# Side-chain chemistry at a minibinder interface with an NTF2 family protein

The binder covers a surface formed by a helix, neighbouring strands and a short loop of its target, a nuclear transport factor 2 (NTF2) family protein from Bacteroidota. The 63-residue minibinder has two helices. All structures and binding changes described here are computed, not measured.

Target sequence: MDKRAIAEAFSTGNFEPCLPYVTQETIWNTPGEQYLTGKGEIEAFCRTIAAYFASVTTDFRQLGVIEDDSGVAINGTAEFIRDGQLVSRASSCDVYRFDESNRIISIHSYCITERETPMSKKQPA

Starting binder sequence: SFEELSKNEKLDYVYRLQIESVRAVYRALRELGGDSEELRELASEIVDILQEIFDKIIEEIRQ

Modelled complex:
Amino acid sequence: MDKRAIAEAFSTGNFEPCLPYVTQETIWNTPGEQYLTGKGEIEAFCRTIAAYFASVTTDFRQLGVIEDDSGVAINGTAEFIRDGQLVSRASSCDVYRFDESNRIISIHSYCITERETPMSKKQPA
Amino acid sequence: SFEELSKNEKLDYVYRLQIESVRAVYRALRELGGDSEELRELASEIVDILQEIFDKIIEEIRQ
Repeated sequence: MDKRAIAEAFSTGNFEPCLPYVTQETIWNTPGEQYLTGKGEIEAFCRTIAAYFASVTTDFRQLGVIEDDSGVAINGTAEFIRDGQLVSRASSCDVYRFDESNRIISIHSYCITERETPMSKKQPA
Repeated sequence: SFEELSKNEKLDYVYRLQIESVRAVYRALRELGGDSEELRELASEIVDILQEIFDKIIEEIRQ
């Protein structure tokens, strides 16, 4: 797979084809939420996320892709649907860096989940 | 309350709890000794146990 294809698969939750490109040196940083290092931790978290993805239909809309020789940045939105009902919406940006052999050096993920309740968590003014 | 949630709301709550629990294990590993192979193996075992527990809870809710 090329760099863009790896990034697009990973960002849409299609992790299995991406796992051969994850190494013991790979980091996956979601600032303020998680910092994973190495193939074992990343695979374990991917299994957890994949269980959720298997429980819903995902309507992912890619808003943009920016890429250069070593990196890919993908932003988009996702609507997650179960039994015909919208259960969650999120906006995301994932930034990937690759080595010369298309192995993943780093993944930096930024995800904002939309709230449905009137008292939903808002950023303090 | 959890008991008042619809089936889909219960599932979403439990999946989110599962994700956050795994995140918490890796946060603790990072803060306490992310370089230790022994602690990495323990974290992996805890995550496997969590996966098994949550699978059973999710299946019970789907019934």

Each candidate carries substitutions in the binder and is compared with the working design, the best one so far.

## The target helix and its flanks

The first candidate is Asn8Phe + Asp48Glu. Asn8, early in the binder's first helix, hydrogen-bonds to target Arg82 and Gln85, while Asp48, in the second, forms a salt bridge with target Arg47. The pair is predicted to be severely damaging, and no reliable bound arrangement emerges. Phenylalanine cannot reproduce the amide's hydrogen bonds, a plausible cause, although Glu48 may share the blame.

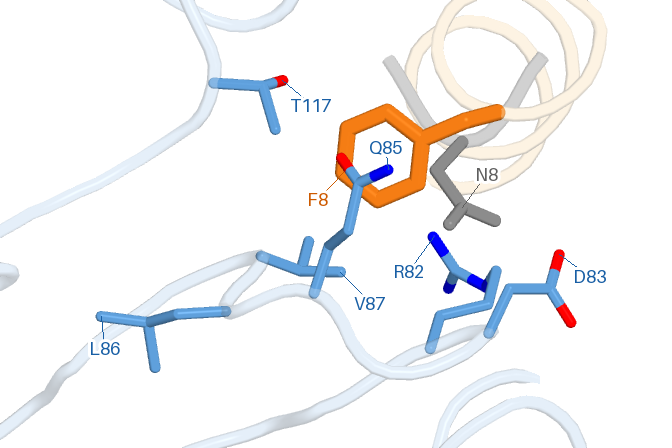
Asn8Phe near target Arg82 and Gln85, with the old side chain in gray, the new one in orange and target residues in blue. In every panel, a dashed line is a polar contact in that particular model; some don't hold up in repeat predictions, and the text doesn't count them.

Tyr15Phe + Gln18Tyr alters the first helix, where Tyr15 rests against target Ala51, Tyr52 and Ser55, and Gln18 against target Thr48. Computed binding goes up, and this becomes the working design. Both new rings keep their predecessors' partners, and binder Glu20 no longer lies near the like-charged target Glu33. Aromatic faces may cover these small helical side chains well, though the gain belongs to the pair.

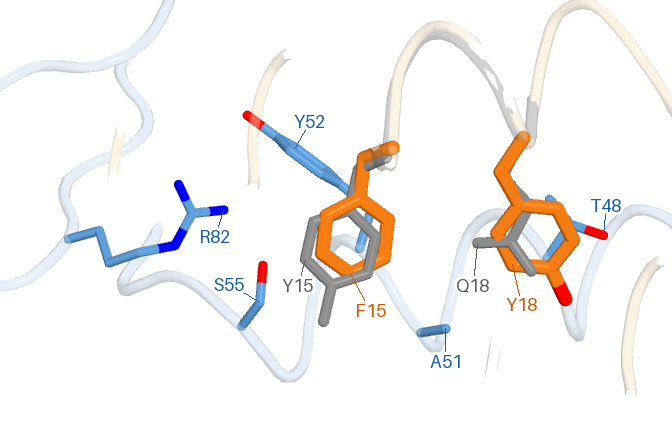
Tyr15Phe + Gln18Tyr beside target Thr48, Ala51, Tyr52 and Ser55.

In Ile19Ala + Arg30Val, the outgoing isoleucine lies on target Phe45 and Ile49. The arginine contacts target Tyr35 and Thr37, hydrogen-bonds to the Tyr35 backbone and pairs with Glu41. This candidate is predicted to bind far worse. The binder adopts another pose, with Ala19 on target Cys93 and Tyr110 and Val30 on target Ile112 and Glu114. Losing hydrophobic bulk and a polar anchor together probably undermines the original placement.

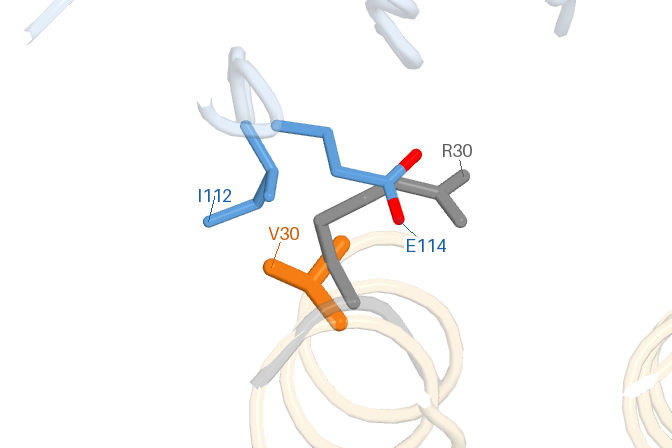
Arg30Val near target Ile112 and Glu114, with the two designs superimposed.

Leu5Tyr + Arg23Val pairs a loop residue lacking stable target contact with a central one: Arg23 forms a salt bridge with target Glu33, hydrogen-bonds to Gln34 and leans on Phe45. The change is expected to reduce affinity sharply. Tyr5 only grazes target Lys121, while Val23 still meets Gln34 and Phe45 but makes no polar bonds. A short, nonpolar side chain may suit this partly polar site poorly.

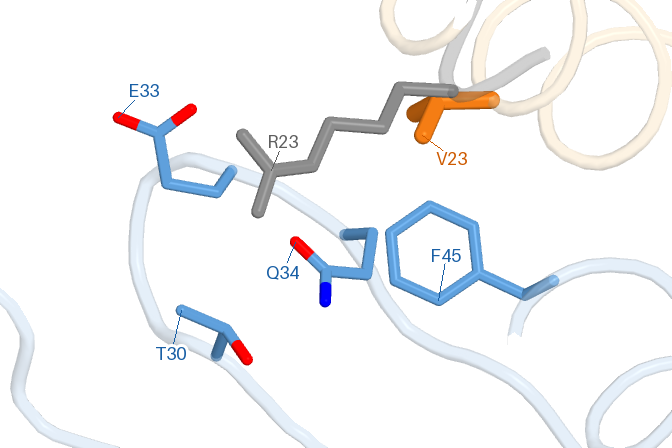
Arg23Val beside target Glu33, Gln34 and Phe45.

## The interface margins and the strand edge

Tyr13Trp + Arg62Val replaces a tyrosine with no persistent target partner and an arginine near the like-charged target Arg82. The pair is predicted to be tolerated, without a gain, and is not retained. Neither new residue engages the target. One possible repulsion disappears, but binder Glu20 again approaches target Glu33.

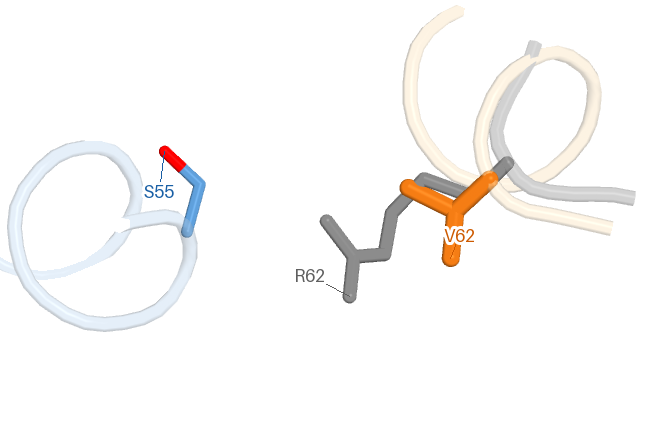
Arg62Val with target Ser55.

Asp55Glu lengthens a second-helix side chain that has no lasting contact with the target. It is predicted to be advantageous and joins the working design. Glu55 just brushes target Ala51. The extra methylene may help it reach the target helix, but so faint a contact hardly explains the gain.

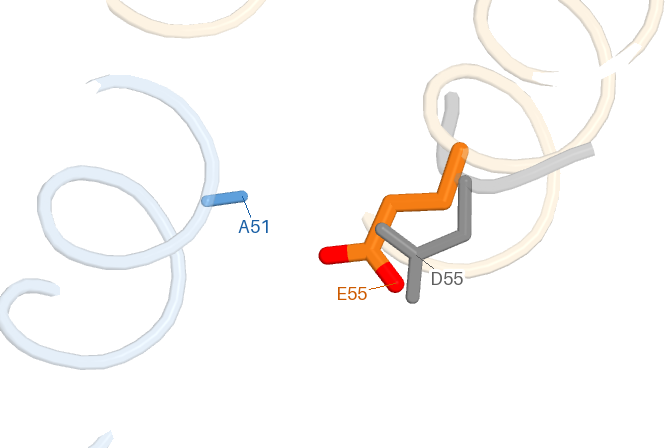
Asp55Glu beside target Ala51.

Arg23Leu + Val47Tyr exchanges the arginine that engages target Glu33, Gln34 and Phe45, along with a valine at the fringe of target Ala44. Computed binding falls steeply, leaving no dependable pose. Leucine offers nothing to the polar strand edge, and tyrosine could crowd the target helix; either might be responsible.

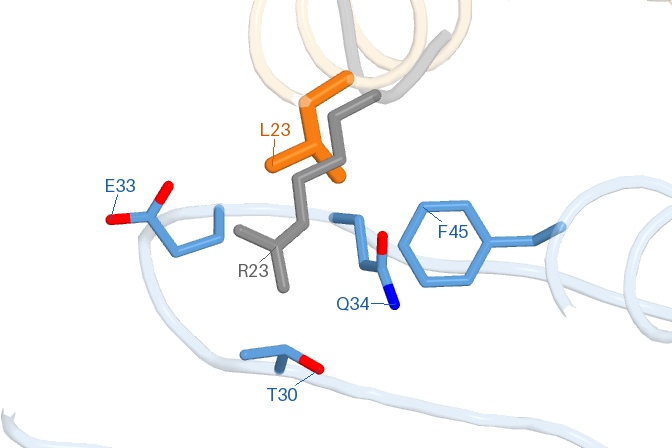
Arg23Leu superimposed near target Glu33, Gln34 and Phe45.

## The binder's amino-terminal region

Glu9Leu + Asp12Asn removes two negative charges from the first helix. Glu9 has no steady partner, and Asp12 lightly touches target Arg82 and Val87. The candidate is predicted to bind much worse. Asn12 settles against Val87, while Leu9 stays out of contact. Weaker attraction to Arg82 is conceivable, but the contacts do not account for so large a loss.

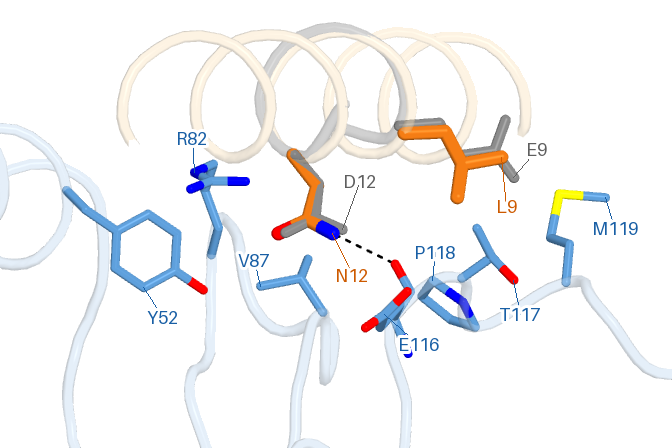
Glu9Leu + Asp12Asn near target Arg82 and Val87.

Leu5Ile swaps isomers in the binder's opening loop, where leucine has no sustained target contact. Computed binding goes down. Isoleucine makes no such contact either, so the interface offers no explanation. The result does suggest that position 5 could have contributed to the loss with Leu5Tyr + Arg23Val.

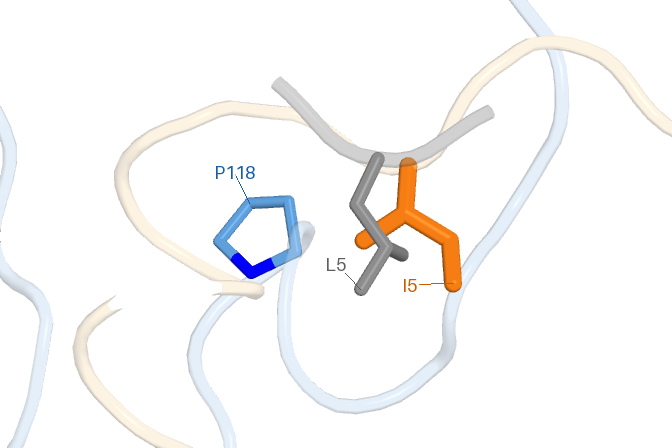
Leu5Ile with target Pro118.

## The middle of the target helix and adjacent strands

Arg27Asn + Gln51His involves both binder helices. Arg27 skims target Gly32 and Glu33, while Gln51 hydrogen-bonds to target Thr48 and the Ala44 backbone. The pair is expected to enhance affinity and is carried forward. Asn27 hydrogen-bonds to the Glu33 backbone, and His51 keeps the glutamine's bonds while laying its ring against Ala44 and Arg47. Binder Tyr26 now reaches Ala44, and binder Glu55 replaces Asp48 as the partner of target Arg47, although binder Arg40 loses target Thr37 and Glu41. Adding packing while preserving hydrogen bonds may explain the net benefit.

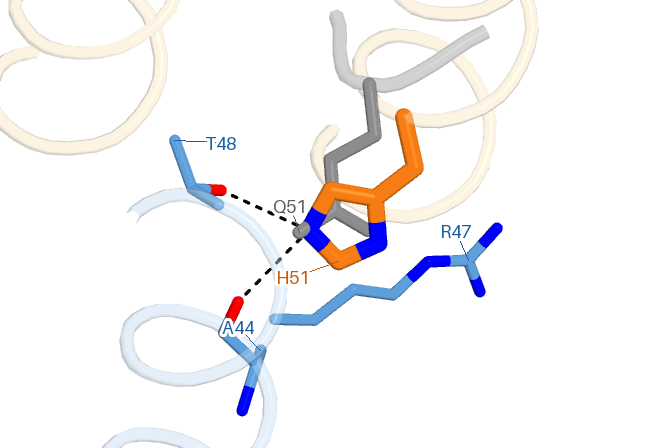
Gln51His beside target Ala44, Arg47 and Thr48.

Asp12His + His51Asn follows. In the current working design, Asp12 forms a salt bridge with target Arg82, and His51 engages target Ala44, Arg47 and Thr48. The combination is predicted to be highly damaging, and the binder cannot be placed with confidence. Asparagine may be too small to do the ring's work, and histidine may fit poorly beside Arg82, but these effects cannot be separated.

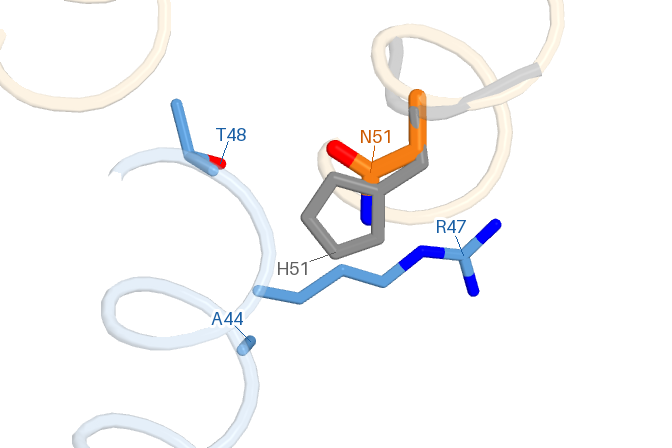
His51Asn superimposed near target Ala44, Arg47 and Thr48.

Glu20Asp + Arg23Gln shortens an acid with no stable partner and neutralises the arginine that contacts target Glu33, Gln34 and Phe45. Computed binding is essentially unchanged, and the working design stands. Asp20 remains unengaged. Gln23 lies against Gln34 and Phe45 without the salt bridge or hydrogen bond, and binder Tyr26 loses target Ala44. The positive charge therefore seems dispensable here, provided a flexible, polar side chain fills the space.

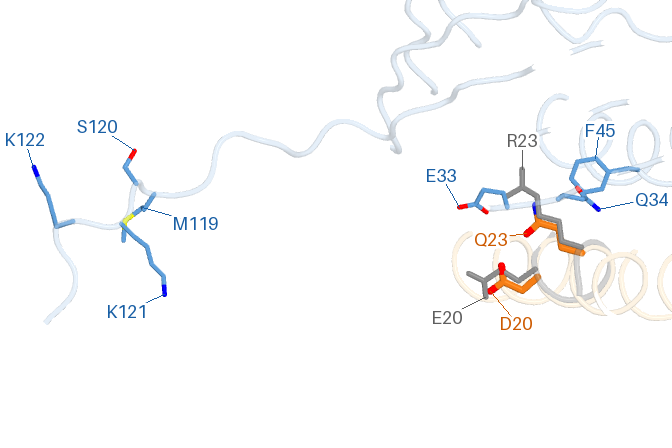
Glu20Asp + Arg23Gln near target Glu33, Gln34 and Phe45.

His51Asp puts an acid in place of the ring that touches target Ala44, Arg47 and Thr48. This candidate is predicted to bind worse. Asp51 forms a salt bridge with Arg47, as does binder Asp48, while binder Glu55 loses its own. The histidine's packing and hydrogen bonds vanish, and the new charge pairs apparently do not compensate.

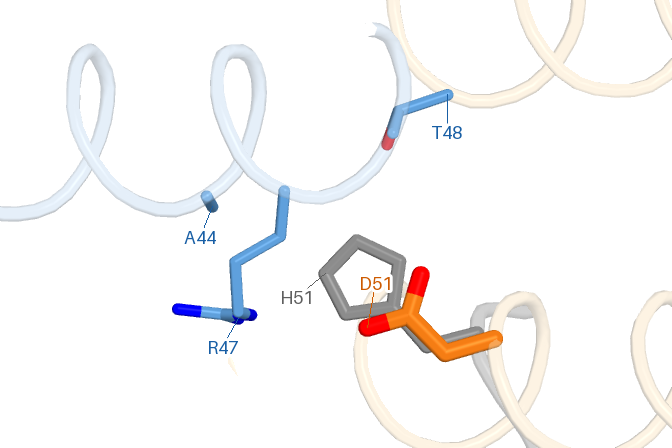
His51Asp beside target Ala44, Arg47 and Thr48.

Arg23Ile + His51Arg changes both the contact with target Glu33, Gln34 and Phe45 and that with target Ala44, Arg47 and Thr48. A large drop in affinity is expected, and no credible pose is found. Isoleucine is branched and nonpolar, and Arg51 would bring positive charge close to target Arg47, so both are plausible liabilities.

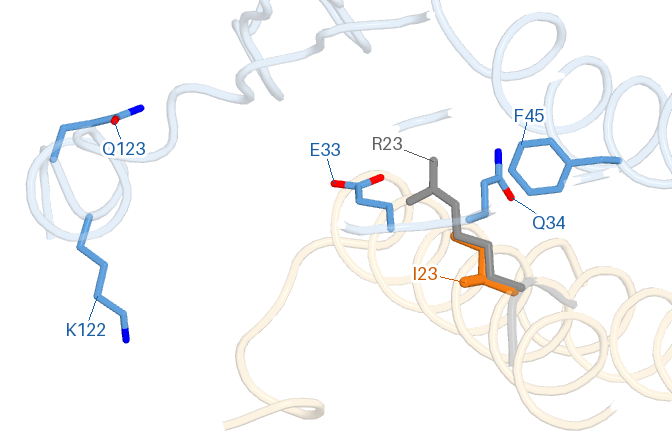
Arg23Ile near target Glu33, Gln34 and Phe45.

## Along the binder's first helix

In Leu17Pro + Tyr26Leu, Leu17 has no regular target contact, whereas Tyr26 spans target Leu36, Glu41 and Ala44. Computed binding drops heavily, and the binder's position becomes uncertain. Proline lacks the backbone hydrogen that a helix needs and may distort the main binding element. The result thus says little about Leu26 alone.

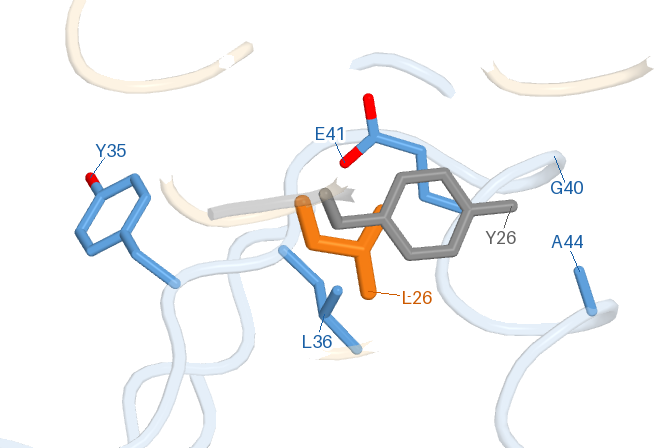
Tyr26Leu superimposed near target Leu36, Glu41 and Ala44.

Tyr18Phe removes the hydroxyl from the ring resting on target Thr48. It is predicted to be damaging. Phe18 still covers Thr48, and binder His51 now presses on it too, but the Tyr26 contact with target Ala44 and the Glu55 bridge to target Arg47 are lost. The hydroxyl has no evident target partner, so it may act indirectly by positioning its neighbours.

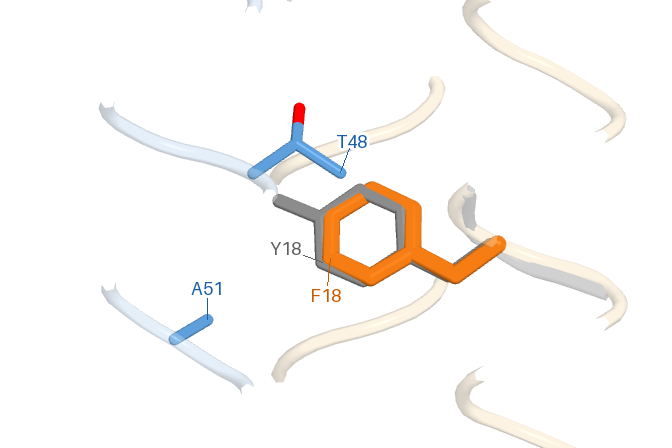
Tyr18Phe beside target Thr48 and Ala51.

Asp12Thr replaces the acid paired with target Arg82. Predicted affinity stays about level, and the substitution is not adopted. Thr12 hydrogen-bonds to Arg82, and binder Asn8 gains a bond to it as well, amid small packing shifts elsewhere. Hydrogen bonding can apparently stand in for the salt bridge, so lost charge alone is unlikely to explain the earlier pairs involving position 12.

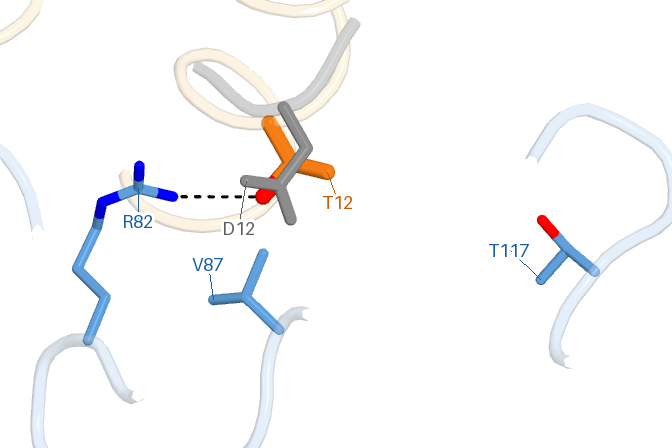
Asp12Thr near target Arg82 and Val87.

Arg16Val + Arg23Trp replaces one arginine with no steady partner in this design and another that engages target Glu33, Gln34 and Phe45. The pair is predicted to bind considerably worse. Val16 makes no lasting contact. Trp23 touches the same target residues and hydrogen-bonds to Gln34, but the salt bridge goes, as does the bond from binder Arg30 to the target Tyr35 backbone. The rigid indole may disturb the strand edge, and valine's low helix propensity could also contribute.

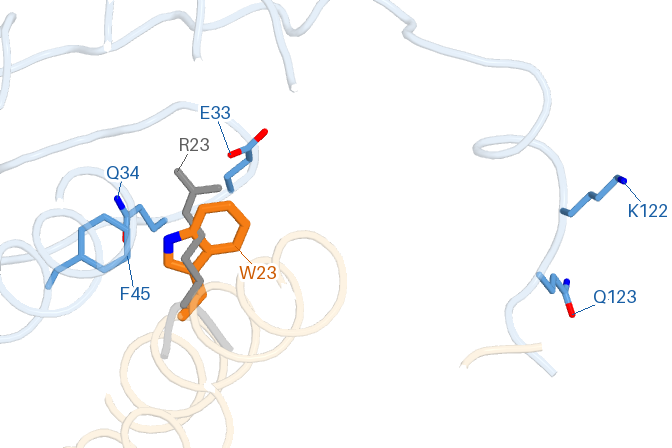
Arg23Trp beside target Glu33, Gln34 and Phe45.

## What the target asks of a binder

The best design carries Tyr15Phe + Gln18Tyr + Arg27Asn + Gln51His + Asp55Glu. It is predicted to bind far better than the starting design, with a confidently modelled interface.

Final binder sequence: SFEELSKNEKLDYVFRLYIESVRAVYNALRELGGDSEELRELASEIVDILHEIFEKIIEEIRQ

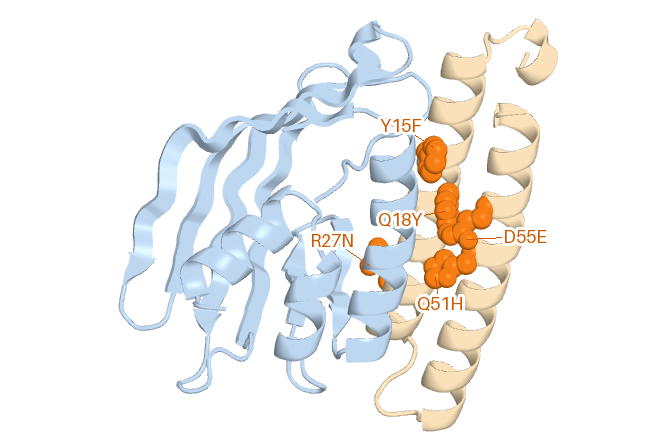
The final complex, with the target in pale blue, the binder in pale orange and side chains that differ from the start as orange spheres.

The predictions favor aromatic and hydrophobic cover along the target helix: binder Phe15 over Ala51, Tyr52 and Ser55, Tyr18 with its hydroxyl over Thr48, Ile19 on Phe45 and Ile49, and Tyr26 at Ala44. From the second helix, they favor His51, which both packs and hydrogen-bonds, and glutamate over aspartate at position 55.

The flanks call for polar side chains. Binder Asn27 and Arg30 bond to the target's strand backbone, and position 23 accepts arginine or glutamine. Target Arg82 is met by binder Asn8, Leu11 and either aspartate or threonine at position 12.

The predictions argue against Ile5, Phe18 and Asp51, each tested alone. Hydrophobic residues at position 23, proline within the first helix and replacement of Asn8, Ile19 or Arg30 also look unfavorable, although that evidence comes only from paired substitutions.